A tyrosine set between an arginine and a lysine was the most distinctive residue of the site on the target, a DUF3887 domain-containing protein from Capnocytophaga. The binder was a 76-residue minibinder that met this site with two helices and the loop joining them.

Target sequence: MKNFFTLVSILFCFALQAQEAQKASAQRFIEAVINTSEEDYPVLYPMLKISKIIPPEEGGMAKLSQVFSVLKNQLQNHDFVIYSSEEALDLISRETGNYRASDILTSEKGVVFYVYLPRYKRFLVRFPIVVNDKNEIIAINIDYCKDNTICLQYL

Starting binder sequence: NDEEEKKAISDLKFSARIALNQFEHDIETAIEDFIDENLGDDEEDEKKTKKIFSAWYKIADKLEDLHYSFTKALDQ

All structures and effects on binding were computed, and only experiments could confirm them. In the starting model, that tyrosine, target Y120, was surrounded by binder E32, I35, D36, T49 and F53, while acidic binder side chains paired with target R119, K121 and R122. Each candidate was made from the best design so far, called the template, and compared with it. Mutations always refer to the binder.

The first candidate was F14Q/H25K/Y68Q. In the template, F14 and H25 of helix 1 lay against target K63/Q66 and N73/Q74, respectively, and Y68 of helix 2 was hydrogen-bonded to the backbone of target N148. The candidate ranked far worse and was dropped. No reliable bound arrangement was found. Removing three rings may have cost too much packing, but the damage could not be assigned to any one mutation.

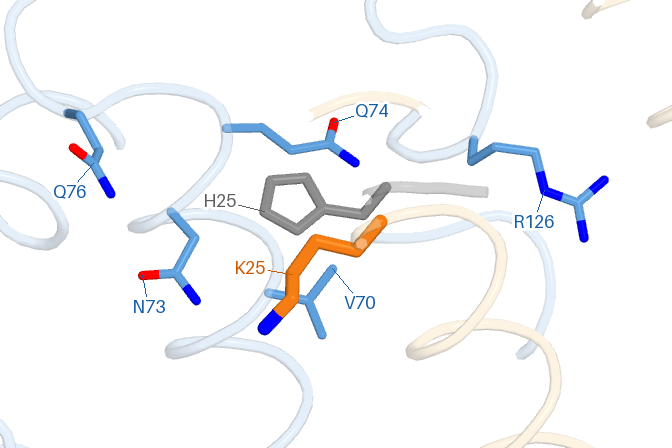
H25K is shown near target V70, N73 and Q74, with the old side chain in gray, the new one in orange and target residues in blue. The close-ups each come from a single predicted structure, whose polar contacts are dashed; the text goes by what most predictions agree on, which may be fewer bonds.

F14S/E46Q/Y57V altered the phenylalanine resting on target K63 and Q66, a glutamate salt-bridged to target K121, and a tyrosine lying against target N98 and Y99. This combination was computed to be strongly unfavorable, and the binder could not be placed with confidence. Lost packing and a lost charge pair were both plausible causes.

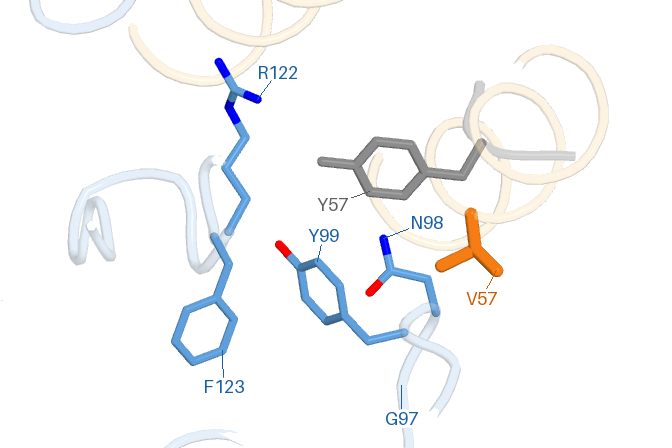
Y57V is shown with target G97, N98, Y99, R122 and F123.

Y57D changed only the helix 2 tyrosine that contacted target N98 and Y99. It ranked worse, leaving the starting design as the template. There was no trustworthy pose from which to read new contacts, but a carboxylate, which is costly to remove from water, may have been poorly tolerated against this target loop.

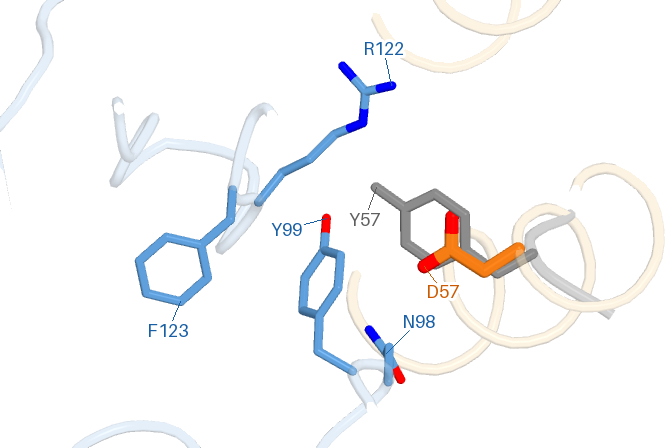
Y57D is shown beside target N98, Y99, R122 and F123.

In F14G/I35F/D36N, replacement of the ring on target K63 and Q66 accompanied two mutations at the end of helix 1. There, I35 and D36 both touched target Y120 and engaged target R119, through a backbone hydrogen bond and a salt bridge, respectively. The result was a far worse ranking, with no dependable model of the complex. A helix weakened by glycine, crowding by the new phenylalanine and loss of the aspartate's charge could each have contributed.

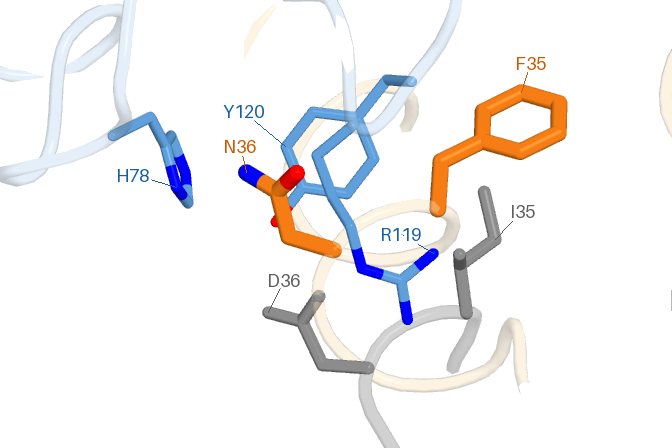
I35F and D36N are shown with target H78, R119 and Y120.

Y68F removed the hydroxyl from a tyrosine that lay on target N148 and hydrogen-bonded to its backbone. The ranking was essentially unchanged, and the mutation was not kept. F68 lacked the hydrogen bond but touched target Y144 as well as N148, and binder H67 gained a hydrogen bond to Y144. The original bond therefore appeared dispensable or easily offset.

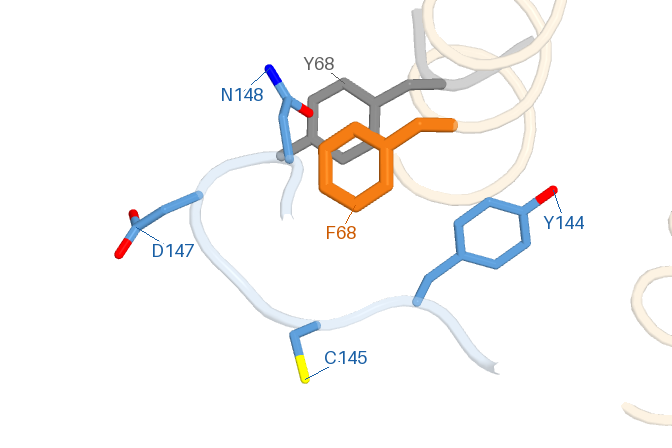
Y68F is shown near target Y144, C145, D147 and N148.

R17Y/D41E/T71S spanned both helices and the loop. R17 had packed against and hydrogen-bonded to target Y144, D41 had paired with target R119, and T71 had no persistent target contact. The candidate ranked better and became the template. Y17 stayed against Y144 and formed a hydrogen bond to the backbone of target I142, while the longer E41 added packing to the R119 salt bridge. S71 remained out of contact, and binder Y68 lost its bond to target N148. Positions 17 and 41 were the likelier sources of the gain, although this candidate did not separate them.

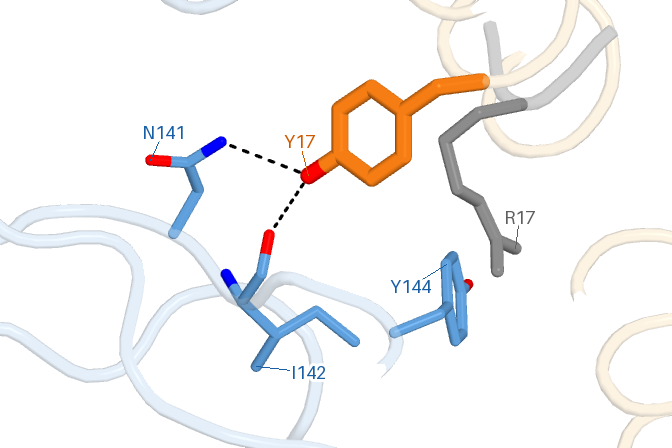
R17Y is shown with target N141, I142 and Y144.

Y17L/H25L/L39W replaced the new tyrosine at target I142 and Y144, the histidine on target N73 and Q74, and a loop leucine whose backbone bonded to target R119. The computed effect was strongly unfavorable, and no credible pose emerged. Leucine could not reproduce the polar interactions available to either ring, and tryptophan may have disturbed the loop, but the individual effects were unresolved.

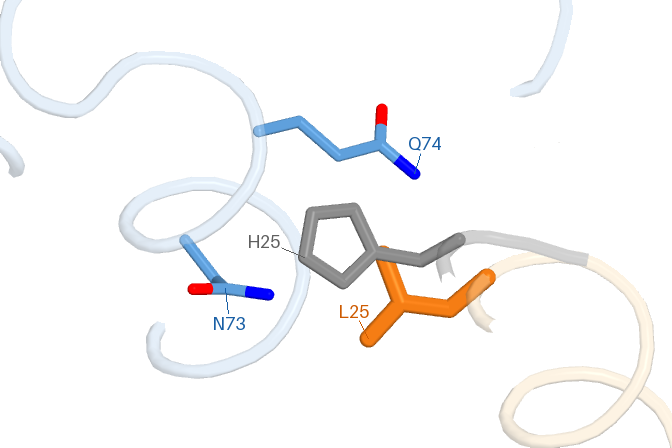
H25L is shown beside target N73 and Q74.

E41K reversed the charge of the loop residue that lay along target R119 and formed a salt bridge with it. The candidate ranked level with the template and was not adopted. K41 only grazed R119, and the binder shifted: its Y17 left target I142 and Y144 for Q66, while its F14 and N21 gained contacts with target A62 and V70. These new contacts may have compensated, so the result did not show that the salt bridge was unimportant.

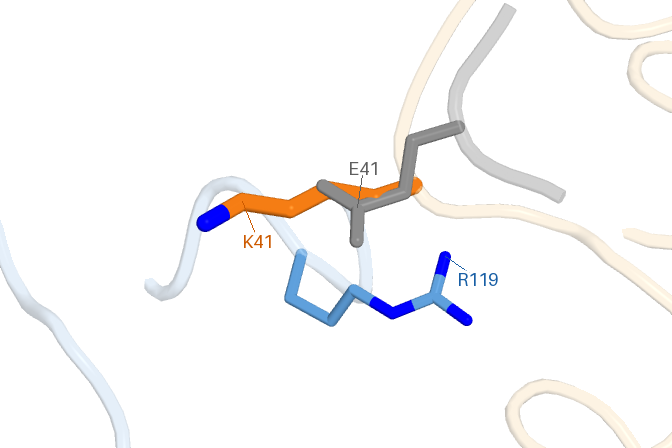
E41K is shown with target R119.

E32D shortened a helix 1 glutamate that hydrogen-bonded to target H78, rested on Y120 and paired with R122. This was computed to be unfavorable. D32 retained only the Y120 contact, and in a shifted pose binder Y17 lost target I142 and Y144, while binder E28 lost its salt bridge to target R126. Since the charge was conserved, insufficient reach was the likely cause.

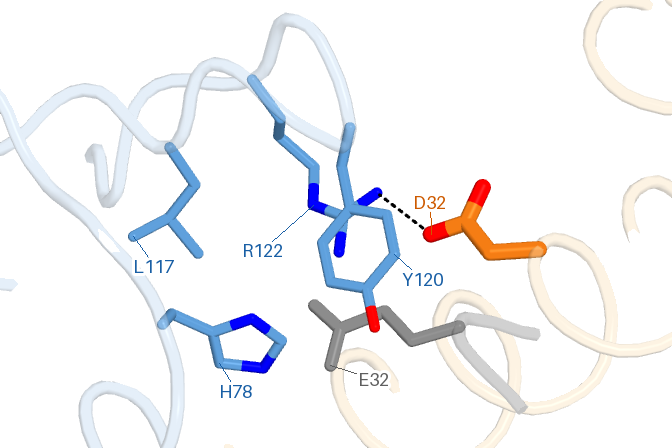
E32D is shown among target H78, L117, Y120 and R122.

E32M placed an uncharged side chain at the same position, where glutamate had engaged target H78, Y120 and R122. It made no appreciable difference to the ranking, and E32 was retained. Methionine gave up the polar bonds but packed against target Q74 and Y120, and binder S54 gained a hydrogen bond to the backbone of target G97. Together with E32D, this suggested that length mattered more than charge here.

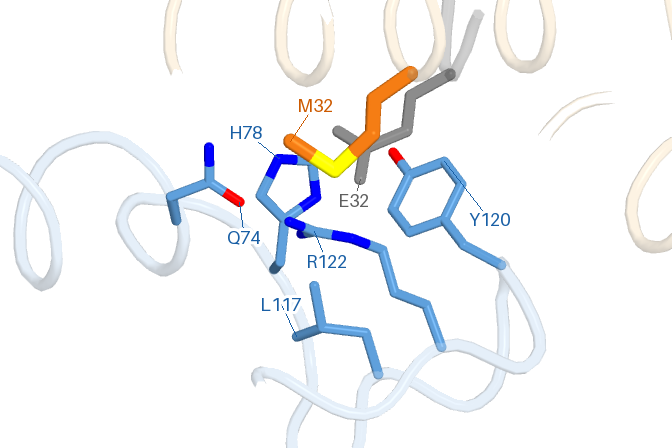
E32M is shown among target Q74, H78, L117, Y120 and R122.

Y57N substituted a small amide for the ring that, in this template, lay against target Y99. The mutation was computed to be favorable and was carried forward. N57 formed a hydrogen bond to the backbone of target N98. Contacts also changed elsewhere: binder N21 met target V70, binder E64 moved from target Y144 to R126, and binder Y17 lost its bond to target I142. Asparagine is close to aspartate in size but is neutral and can donate hydrogen bonds, which may explain the contrast with Y57D, although the templates differed.

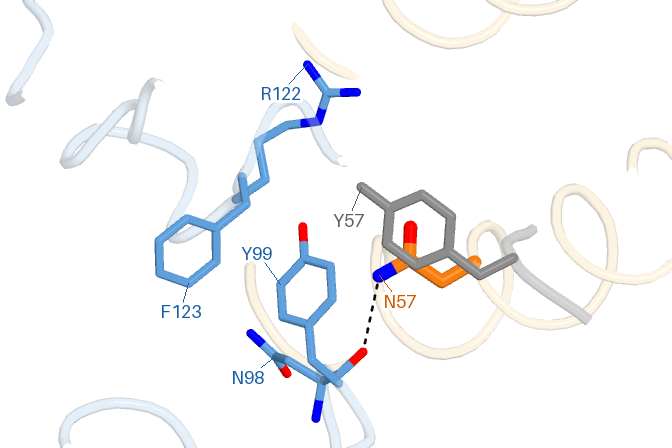
Y57N is shown beside target N98, Y99, R122 and F123.

F14M exchanged the ring then contacting target K63, Q66, V67 and Y144 for a flexible hydrophobic chain. The candidate ranked worse. M14 touched only K63, and the salt bridge from binder D11 to that lysine disappeared. A broad, rigid ring probably covered this target helix better, a reading consistent with the poor showing of all three earlier combinations that replaced F14.

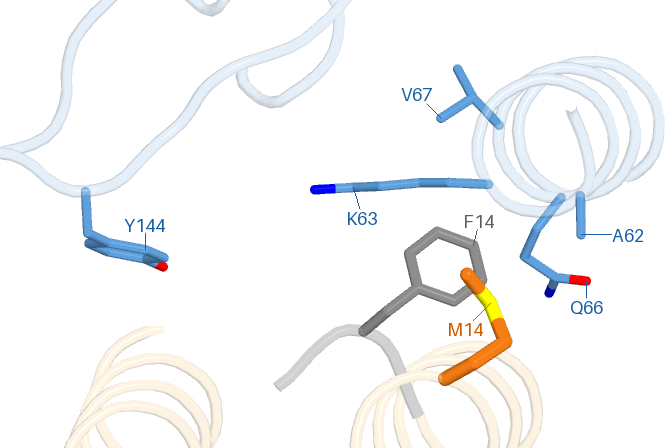
F14M is shown with target A62, K63, Q66, V67 and Y144.

E41D restored the original loop residue in place of the glutamate that both packed and paired with target R119. The reversion was computed to be unfavorable. D41 kept the salt bridge but lost the packing, and binder Y17 lost a contact with target N141. The extra methylene thus seemed useful in this pose, supporting a contribution from D41E to the earlier gain.

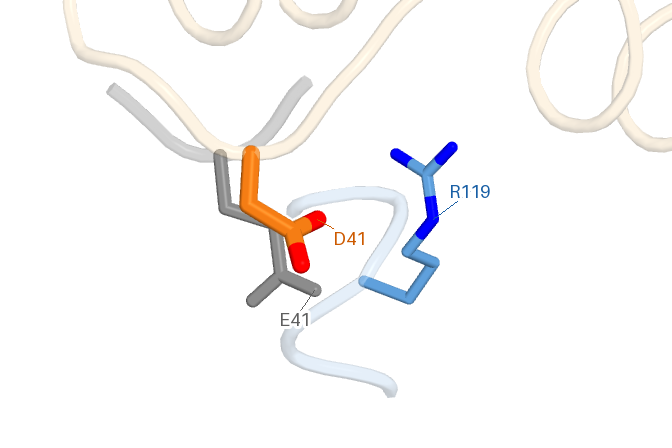
E41D is shown with target R119.

S10D introduced an acid early in helix 1, where serine made only marginal contact with target K63. It ranked worse than the template. Despite the nearby lysine, D10 found no lasting partner, while binder Y17 lost target N141 and binder Y68 gained target N148. These contacts did not clearly explain the result, though aspartate's low helix propensity may have played a part.

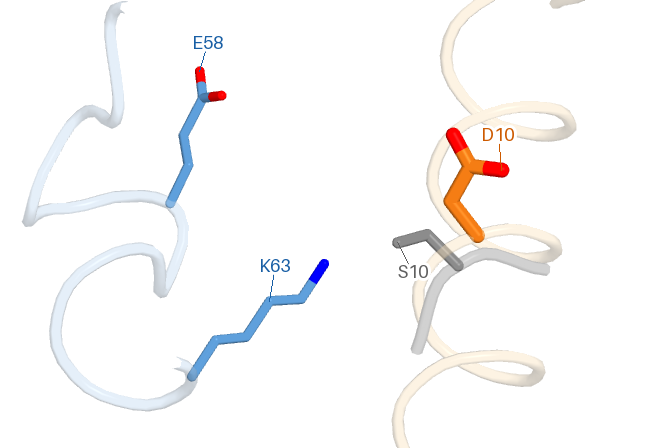
S10D is shown near target E58 and K63.

N21L replaced a helix 1 asparagine resting on target V70 with a hydrophobic residue of similar size. This candidate ranked better and took over as the template. L21 kept the V70 contact and also reached target R126, although binder Y17 again lost target N141. Leucine probably suited the valine and the aliphatic part of the arginine better than a polar amide did.

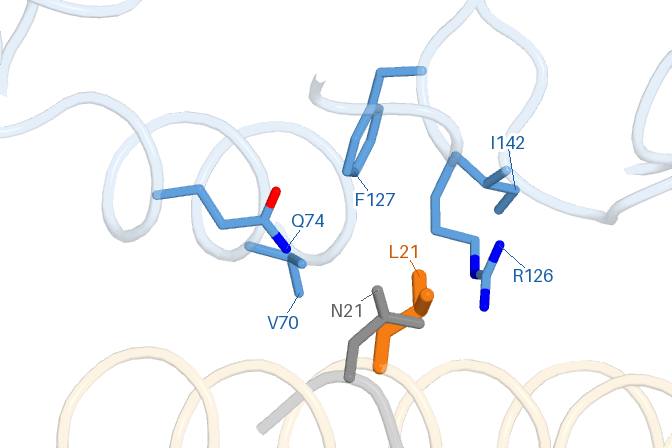
N21L is shown among target V70, Q74, R126, F127 and I142.

S54K lengthened a helix 2 residue that touched target N98 and hydrogen-bonded to the backbone of target G97. Its computed effect was neutral, so serine stayed. K54 preserved both interactions and added packing on G97, while binder Y17 lost contact with target D143. The position apparently had room for a longer side chain without benefiting from it.

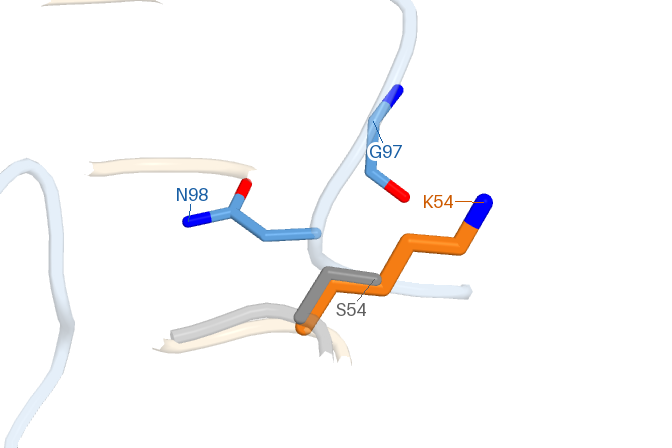
S54K is shown beside target G97 and N98.

T49I/K51E/Y68K altered helix 2, where T49 touched target Y120 and neither K51 nor Y68 then had a stable target contact. The ranking scarcely moved, and the template was kept. I49 contacted target K121 as well as Y120, whereas E51 and K68 remained unengaged. The backbone of binder G40 gained a bond to target R119, and binder D61 lost its salt bridge to target R126, so gains and losses may have cancelled.

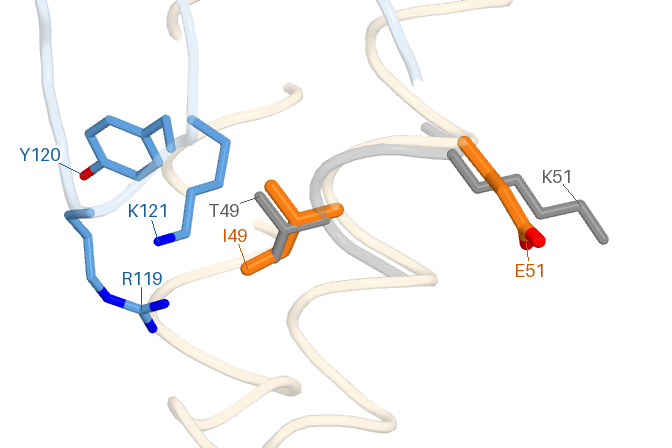
T49I and K51E are shown with target R119, Y120 and K121.

A60W put a large ring at a helix 2 position whose backbone hydrogen-bonded to target R126. The mutation was computed to be unfavorable and was discarded. W60 packed against target Y99 and V125, but the pose shifted, and binder I35 and E41 lost their interactions with target R119. Accommodating the tryptophan probably displaced the binder at the expense of contacts around its loop.

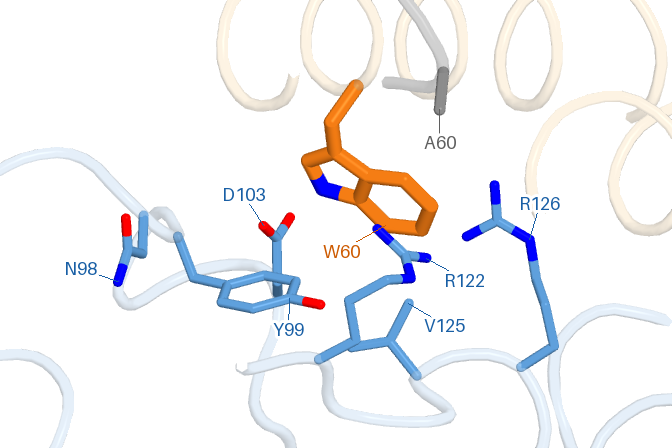
A60W is shown among target N98, Y99, D103, R122, V125 and R126.

The best design overall was the template established by N21L, which carried R17Y/N21L/D41E/Y57N/T71S. It ranked far better than the starting design, and its interface was predicted with confidence.

Final binder sequence: NDEEEKKAISDLKFSAYIALLQFEHDIETAIEDFIDENLGEDEEDEKKTKKIFSAWNKIADKLEDLHYSFSKALDQ

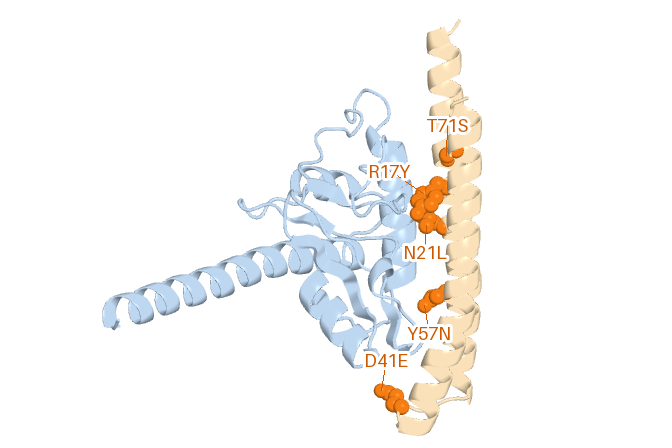
The final complex is shown with the target in pale blue, the binder in pale orange and side chains differing from the start as orange spheres.

Overall, the predictions favored a binder that enclosed target Y120 and met the adjoining basic residues with acids. Binder E32, I35, D36, T49 and F53 surrounded the tyrosine, while D36 and E41 paired with target R119, E46 with target K121, and E28 and E32 with target R122. Binder E24, D61 and E64 formed a second acidic group around target R126, although these, like several of the others, were never mutated. Reach appeared important: glutamate was preferred to aspartate at both 32 and 41, and methionine was an adequate substitute at 32.

Along helix 1, the predictions favored phenylalanine at 14 against target K63, Q66 and V67, and leucine at 21 against target V70 and R126. Tyrosine at 17 lay against target I142 and D143, but its contribution was never isolated. On helix 2, they favored a neutral amide at 57 for the backbone of target N98 and a small residue at 60, whereas positions 54 and 68 tolerated change. The features predicted to be worth avoiding were loss of the ring at 14, shortened acids at 32 and 41, aspartate at 10 or 57, and enough bulk at 60 to shift the binder away from target R119.